# Side-chain swaps in a minibinder against an SMI1/KNR4 family protein

The target is an SMI1/KNR4 family protein from an unclassified Ruminococcus.

Target sequence: MNIAEKYMTDMELNEPSNPLEINKTEDKLKIKFPEQYKKFLLSHNGAEGSIGENSYLVIWSIEDIISLNEEYGVFEFTPEILYFGSDGGDMAYAFDRRNSAVKIVEIPFESISVNDAVTLSDDFDDFIKLIYNR

Starting minibinder, the first parent: MLEELRRRRRERREARDRAIGGGMTKEEIREEVKLDERIARLIVKLLKIARKMAEYAEEGDLESVKELAEEAKETYAEIEELEELLR

Backbone model:
Amino acid sequence: MNIAEKYMTDMELNEPSNPLEINKTEDKLKIKFPEQYKKFLLSHNGAEGSIGENSYLVIWSIEDIISLNEEYGVFEFTPEILYFGSDGGDMAYAFDRRNSAVKIVEIPFESISVNDAVTLSDDFDDFIKLIYNR
Amino acid sequence: MLEELRRRRRERREARDRAIGGGMTKEEIREEVKLDERIARLIVKLLKIARKMAEYAEEGDLESVKELAEEAKETYAEIEELEELLR
Repeated sequence: MNIAEKYMTDMELNEPSNPLEINKTEDKLKIKFPEQYKKFLLSHNGAEGSIGENSYLVIWSIEDIISLNEEYGVFEFTPEILYFGSDGGDMAYAFDRRNSAVKIVEIPFESISVNDAVTLSDDFDDFIKLIYNR
Repeated sequence: MLEELRRRRRERREARDRAIGGGMTKEEIREEVKLDERIARLIVKLLKIARKMAEYAEEGDLESVKELAEEAKETYAEIEELEELLR
């Protein structure tokens, strides 16, 4: 059973992504996205809604990643990370590319320092489970 | 100014959290989240403007500082307009 069917039943799930868009985005940003995140995008190119009893989750579409990160100032202030979503409020969820294996962190949207980032998980499926159980 | 804007966003998020499952529809929550994320991007724009103003001031380029100050005023006005939609 995939994570969307198990943990994201109250969320609006987008249609599948175009795999060429994922590859183009990886190439342009010089990042290797976690495989579980790419698998999710191939089934649902983003999602938004309530998750678990206490949380709200936004996962952006692949086509929006570059422009939203530019608008949020990521490339200027915190280029070591890349936002992919949010909690619908103050916190961005992001890939931390400071290590060879990309991790998932949370960081305030208005942050100008990666030192504000808090590591949440080593992969995407565990990230979804963590948010569901908060 | 920035601290006040941050506080307003936090208060709106807390209100939305209390409304989940009761006082707001899923569509209403999504629309408020979209507006608040747009406000967040404008707040980041104000931070970028402030940083560039400091750089130009160190260089003695006061014309650029004045232009950026005007852009900040416009950006703040845009934030206020969006906040009216959230009230």

Every structure and binding outcome described here is a computational prediction, not an experimental measurement.

## R10N

This swap in the binder's first helix leaves the modelled interaction about as strong as the parent's. Arg10 only grazes the target's Asp90, and asparagine does the same, so the charge seems to contribute little. The parent stays.

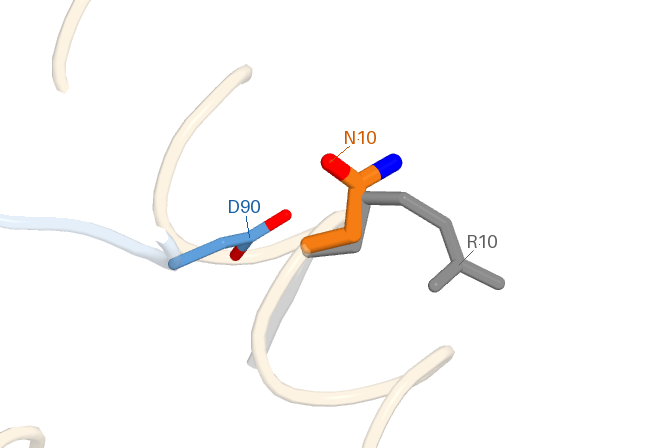
R10N beside target Asp90, with the old side chain in gray, the new one in orange and target residues in blue. The close-ups each come from a single predicted structure, whose polar contacts are dashed; the discussion ignores those that don't recur across predictions.

## R13V/R41K

The modelled interaction gets weaker, and the pair is discarded. In the first helix, Arg13 forms a salt bridge and a backbone hydrogen bond with target Asp87, whereas valine merely rests against Gly89 and Asp90. In the second helix, Lys41 preserves arginine's salt bridge to target Glu71 and its contact with Tyr72, but misses Leu68. Either loss could be responsible.

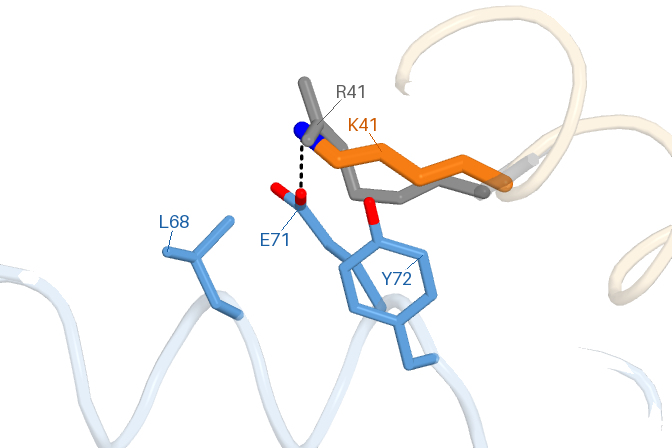
R41K with target Leu68, Glu71 and Tyr72.

## K26V/R41I/K48P

These second-helix swaps weaken the modelled interaction and are not kept. Val26 gives up only a faint contact with target Asp10. Ile41 still meets target Glu71 and Tyr72, but loses the salt bridge and Leu68. Pro48 retains target Phe77 while losing Glu76, and proline, lacking a backbone amide hydrogen, may also disturb the helix. A new salt bridge from binder Arg13 to target Asp90 evidently does not compensate.

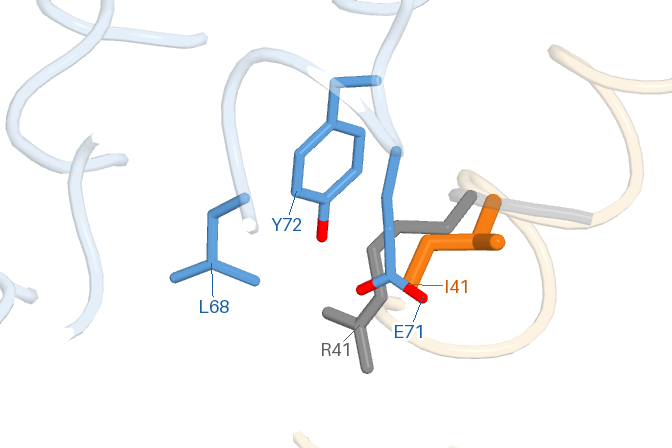
R41I with target Leu68, Glu71 and Tyr72.

## R13H/R16H/R51V

The candidate has a weaker modelled interaction, so the parent stands. Histidine is shorter than arginine and mostly uncharged. His13 loses the bonds to target Asp87, and His16 loses the hydrogen bond to the Gly88 backbone. In the second helix, Val51 maintains contact with target Phe77, while binder Leu47 moves from target Glu110 to Ile112. The lost polar bonds are a plausible cause, though no swap is isolated.

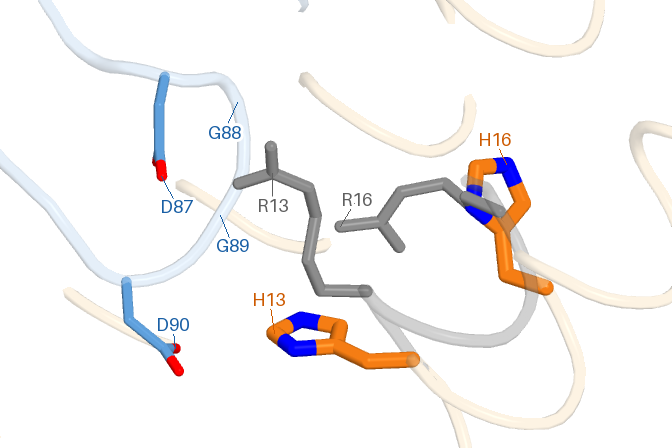
R13H and R16H beside the target loop from Asp87 to Asp90.

## V33S/R41Y/V44L

Here the modelled interaction becomes far weaker, and the candidate is dropped. In the parent's second helix, Val33 lies against target Tyr56 and Gly88, while Arg41 and Val44 both meet Tyr72. The candidate cannot be placed reliably on the target, so its contacts are unknown. Serine may offer too little nonpolar surface, or the larger tyrosine and leucine may crowd the interface.

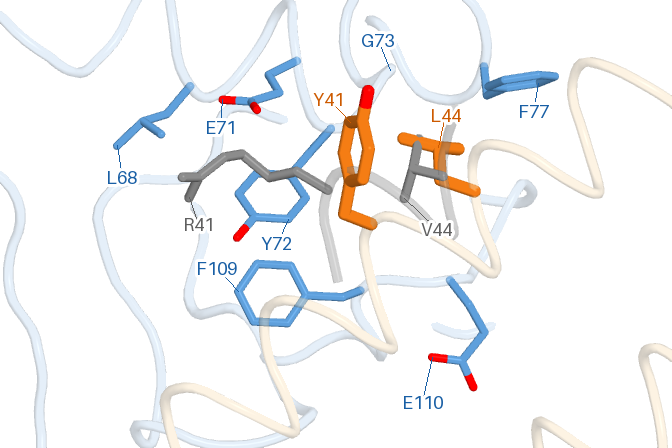
R41Y and V44L with nearby target residues, including Glu71, Tyr72, Phe77 and Phe109.

## R41N

On its own, this swap makes the modelled interaction weaker, and Arg41 stays. Asparagine keeps target Tyr72 but loses Leu68 and Glu71, salt bridge included. New contacts from binder Arg10 and Arg13 to target Asp90 do not make up the difference. Arginine's combination of reach and positive charge appears to suit this helical part of the target.

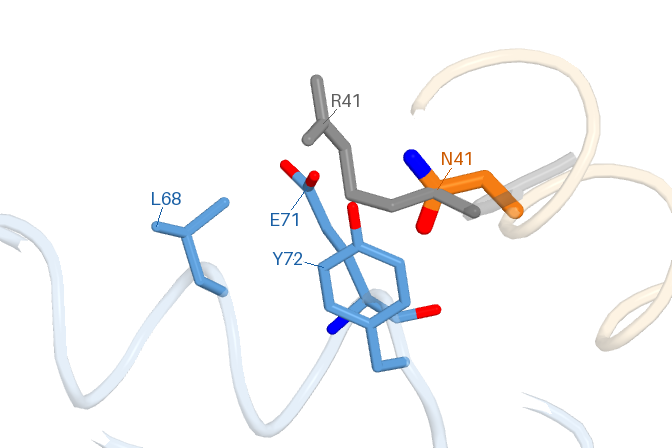
R41N with target Leu68, Glu71 and Tyr72.

## R9M

The modelled interaction gets stronger, and this candidate becomes the parent. Arg9, in the first helix, hydrogen-bonds to the backbone of target Gly89 and pairs with Glu110. Methionine instead lies against Gly89, Asp90 and Phe109. A flexible nonpolar chain may fit between these loops well enough to outweigh the lost polar bonds, even as binder Arg30 and Ile43 lose contact with target Glu48 and Glu110, respectively.

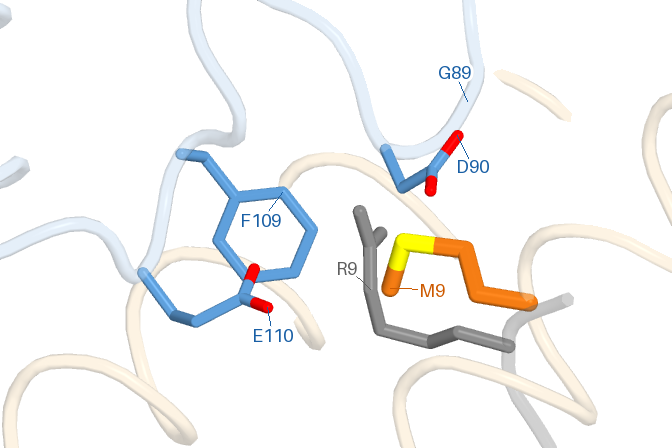
R9M with target Gly89, Asp90, Phe109 and Glu110.

## M9D/R10E/R41I

The modelled interaction is essentially unchanged, and the parent remains. Asp9 abandons methionine's contacts, and Glu10 loses the salt bridge that Arg10 makes to target Asp90 in this parent. Ile41 again touches target Glu71 and Tyr72 without a charge pair. These losses do not explain the even result. The binder adopts a different pose, so the swaps may not be harmless in the original one.

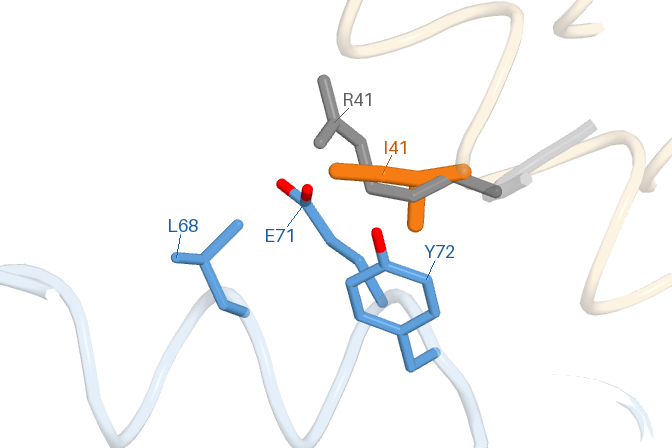
R41I with target Leu68, Glu71 and Tyr72.

## M9R/I20K/V44S

Together these swaps make no clear difference to the modelled interaction, and none is retained. Arg9 recovers its hydrogen bond to target Gly89 and now pairs with Asp90. In the binder's loop, Lys20 only brushes target Ser50 and Ser55, where isoleucine sits firmly against Ser50. Ser44 exchanges valine's contact with target Tyr72 for a hydrogen bond to the Phe109 backbone. Polar gains may offset nonpolar losses.

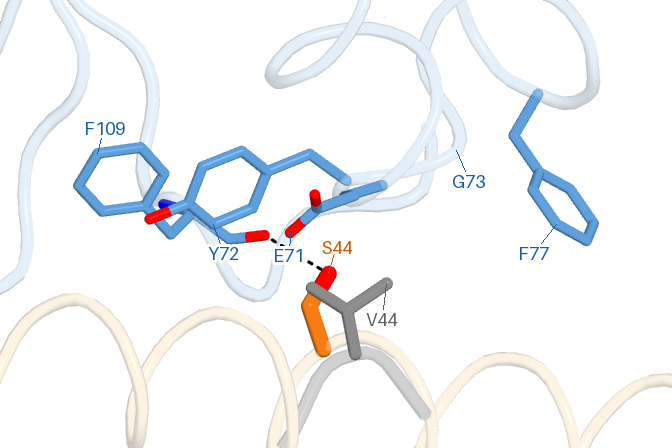
V44S with nearby target residues, including Tyr72 and Phe109.

## R51K

The modelled interaction holds steady, and the parent is kept. Lysine preserves Arg51's salt bridge to target Glu76 but no longer leans on Phe77, suggesting that the aromatic contact is dispensable at this position.

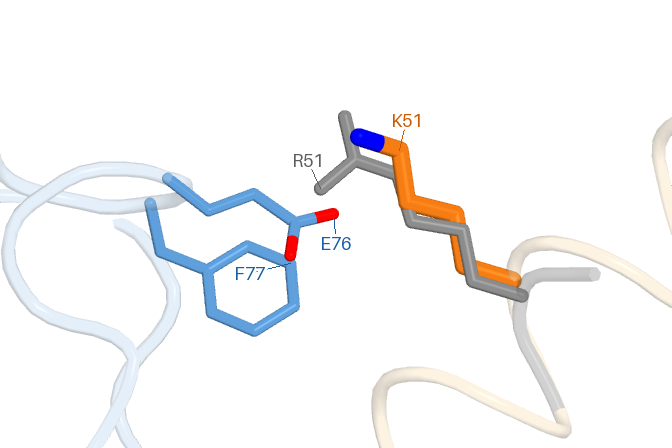
R51K with target Glu76 and Phe77.

## A40I/R51K

This pair leaves the modelled interaction much as it is and is not adopted. In the second helix, Ala40 touches target Phe109, whereas the bulkier isoleucine meets Gly89 and Asp90. The pose shifts, and Lys51 contacts target Ile112 instead of Glu76 and Phe77. Binder Arg16 gains a hold on target Asp87 while binder Arg6 loses Glu110, so contacts seem to be redistributed without net benefit.

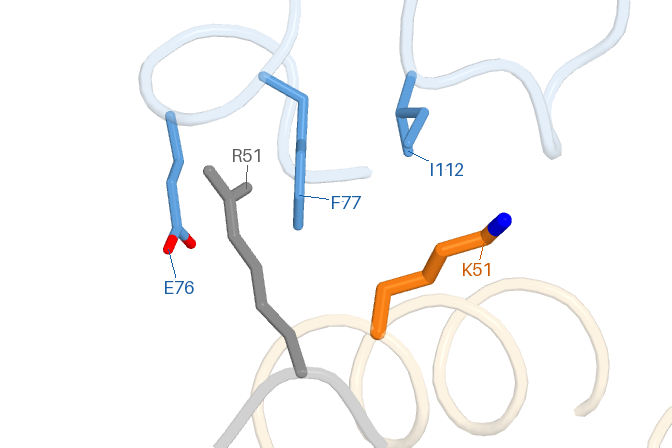
R51K with target Glu76, Phe77 and Ile112.

## E80L

No appreciable change in the modelled interaction follows, and the parent stays. Position 80, in the binder's third helix, makes no lasting contact with the target as either glutamate or leucine. A contact gained between binder Arg30 and target Glu48 brings no evident advantage.

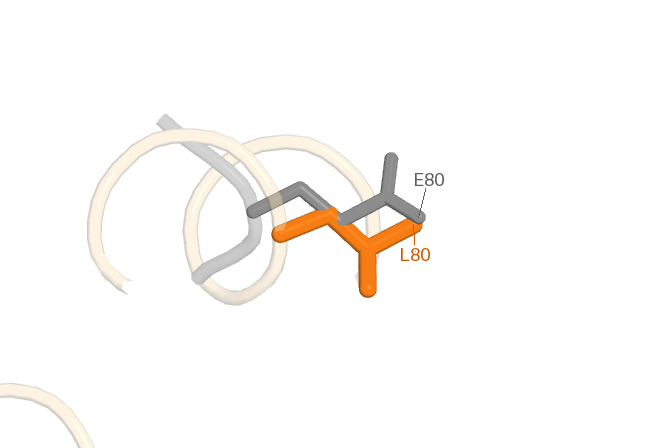
E80L, with no target residue close enough to be drawn.

## D17N/R30K

The pair strengthens the modelled interaction and is carried forward. In the first helix, Asp17 only skims target Asn54 and Tyr56, whereas asparagine hydrogen-bonds to the Asn54 backbone. Its amide can donate such a bond, and removing a negative charge may help against this acidic surface. In the second helix, Lys30 keeps arginine's salt bridge to target Glu12 and adds contact with Glu48. Neither swap can be credited separately.

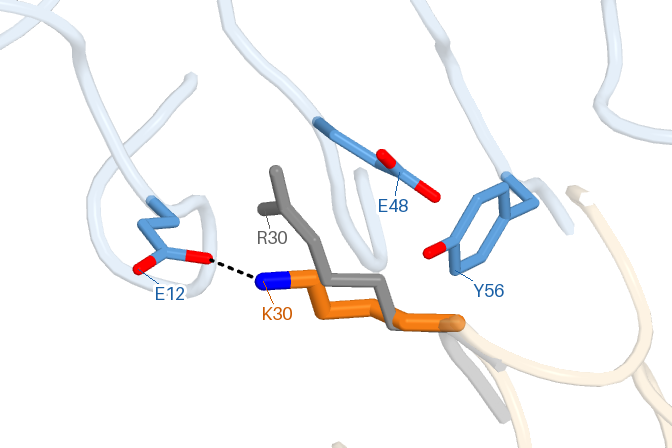
R30K with target Glu12, Glu48 and Tyr56.

## E27A/A40I/Y56A

The modelled interaction stays level, and the parent is unchanged. Binder positions 27 and 56, in the second helix, have no persistent target contact before or after. Ile40 keeps alanine's contact with target Phe109 and adds Asp90. Elsewhere, the binder gains contacts at target Asn54 and Ser55 but loses others at Gly89, Pro108 and Phe77. Extra bulk at position 40 again seems tolerated without being useful.

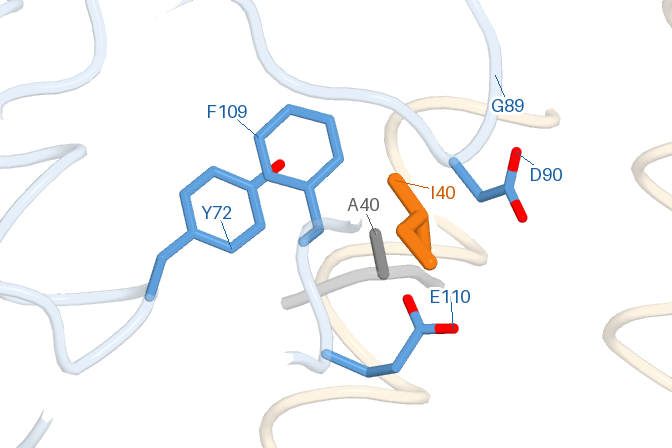
A40I with nearby target residues, including Gly89, Asp90 and Phe109.

## E32Q/K34R/D36E

With these second-helix swaps the modelled interaction grows stronger, giving a new parent. Position 32 remains clear of the target, and Glu36 grazes target Gly88 and Gly89, much as aspartate grazes Gly88. Arg34 forms a salt bridge with target Glu48, where lysine has no stable partner. That bridge is an attractive explanation, but the swaps come together and other contacts move: binder Arg16, Ile20 and Leu47 gain some, while Arg6 and Met9 lose some.

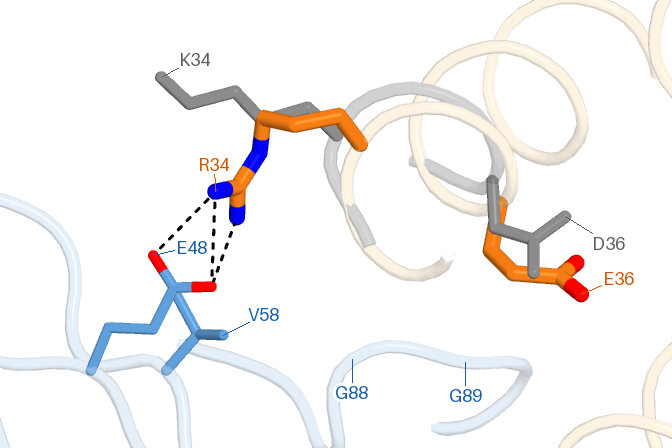
D36E and K34R with target Glu48, Val58, Gly88 and Gly89.

## R10I/R34K

The modelled interaction is about equal to the parent's, and the swaps are set aside. Ile10, like arginine here, has only glancing contact with target Asp90. Lys34 loses the salt bridge to target Glu48, while binder Asn17 regains a hydrogen bond to target Asn54. The bridge therefore seems not to be essential in every setting.

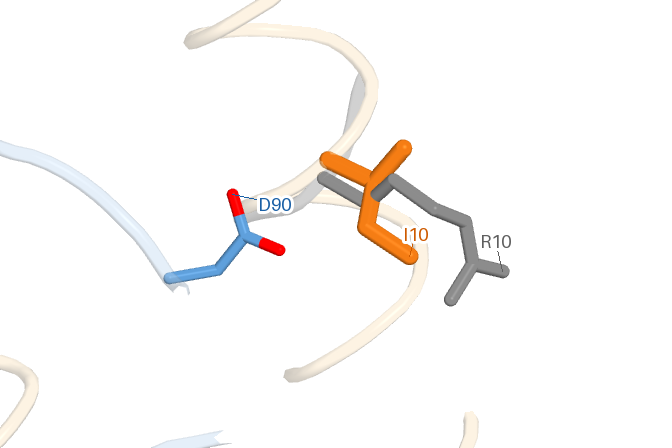
R10I beside target Asp90.

## R34K/E59K

This combination yields a weaker modelled interaction, so the parent is retained. Lys34 again forfeits the bridge to target Glu48, and position 59, in the second helix, makes no sustained target contact either way. Binder Asn17 regains its hydrogen bond and Ile20 leaves target Ser55, as in the preceding candidate, but binder Lys48 also loses a hydrogen bond to the target's Glu70 backbone. Since R34K is tolerated alongside R10I, the lost bridge alone cannot explain the decline.

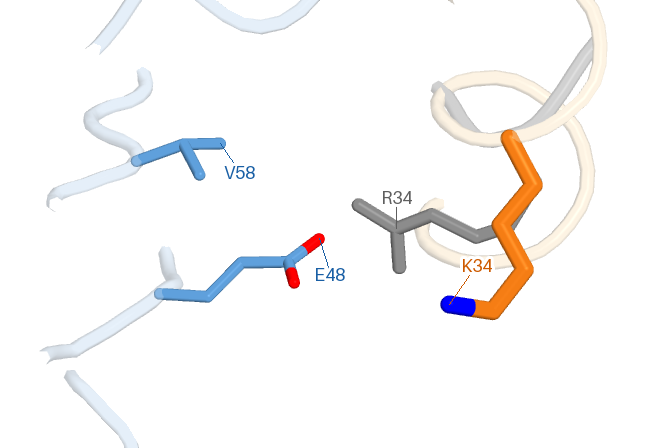
R34K with target Glu48 and Val58.

## The design carrying R9M/D17N/R30K/E32Q/K34R/D36E

The best design overall has a far stronger modelled interaction than the starting one, and its interface is predicted with confidence.

Final sequence: MLEELRRRMRERREARNRAIGGGMTKEEIKEQVRLEERIARLIVKLLKIARKMAEYAEEGDLESVKELAEEAKETYAEIEELEELLR

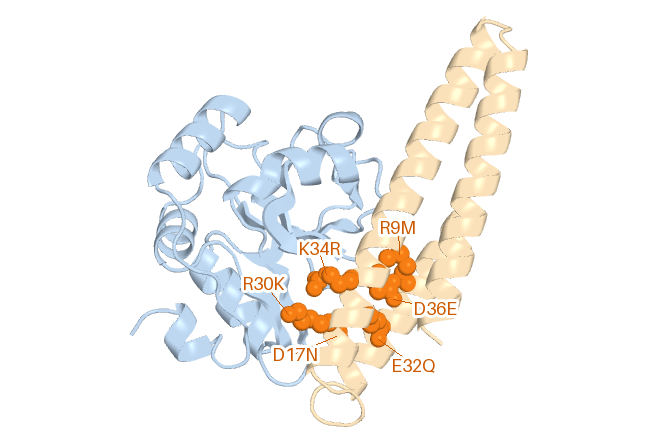
The final complex, with the target in pale blue, the binder in pale orange and side chains that differ from the start as orange spheres.

The predictions favor long, positively charged side chains facing this target's acidic residues. Binder Arg41, which pairs with target Glu71 and lies against Tyr72, has the most direct support. Binder Arg13 and Arg16 hold the target loop from Asp87 to Asp90, while Arg6, Lys30, Arg34 and Arg51 pair with target Glu110, Glu12, Glu48 and Glu76, respectively. Lysine also serves at position 51.

Among these charges, the predictions favor methionine at binder position 9 and, as part of a pair of swaps, asparagine at 17. Aliphatic side chains cover the target's aromatic residues: binder Ile29 and Val33 on Tyr56, Ala40 on Phe109, Val44 on Tyr72 and Leu47 on Phe77, which Lys48 also meets. Binder positions 10 and 80 appear permissive.

The predictions disfavor shortening and neutralizing Arg41. On evidence from combined swaps only, they also argue against replacing Arg13 and Arg16 with shorter residues, placing proline at 48, and making position 33 polar while putting tyrosine at 41 and leucine at 44.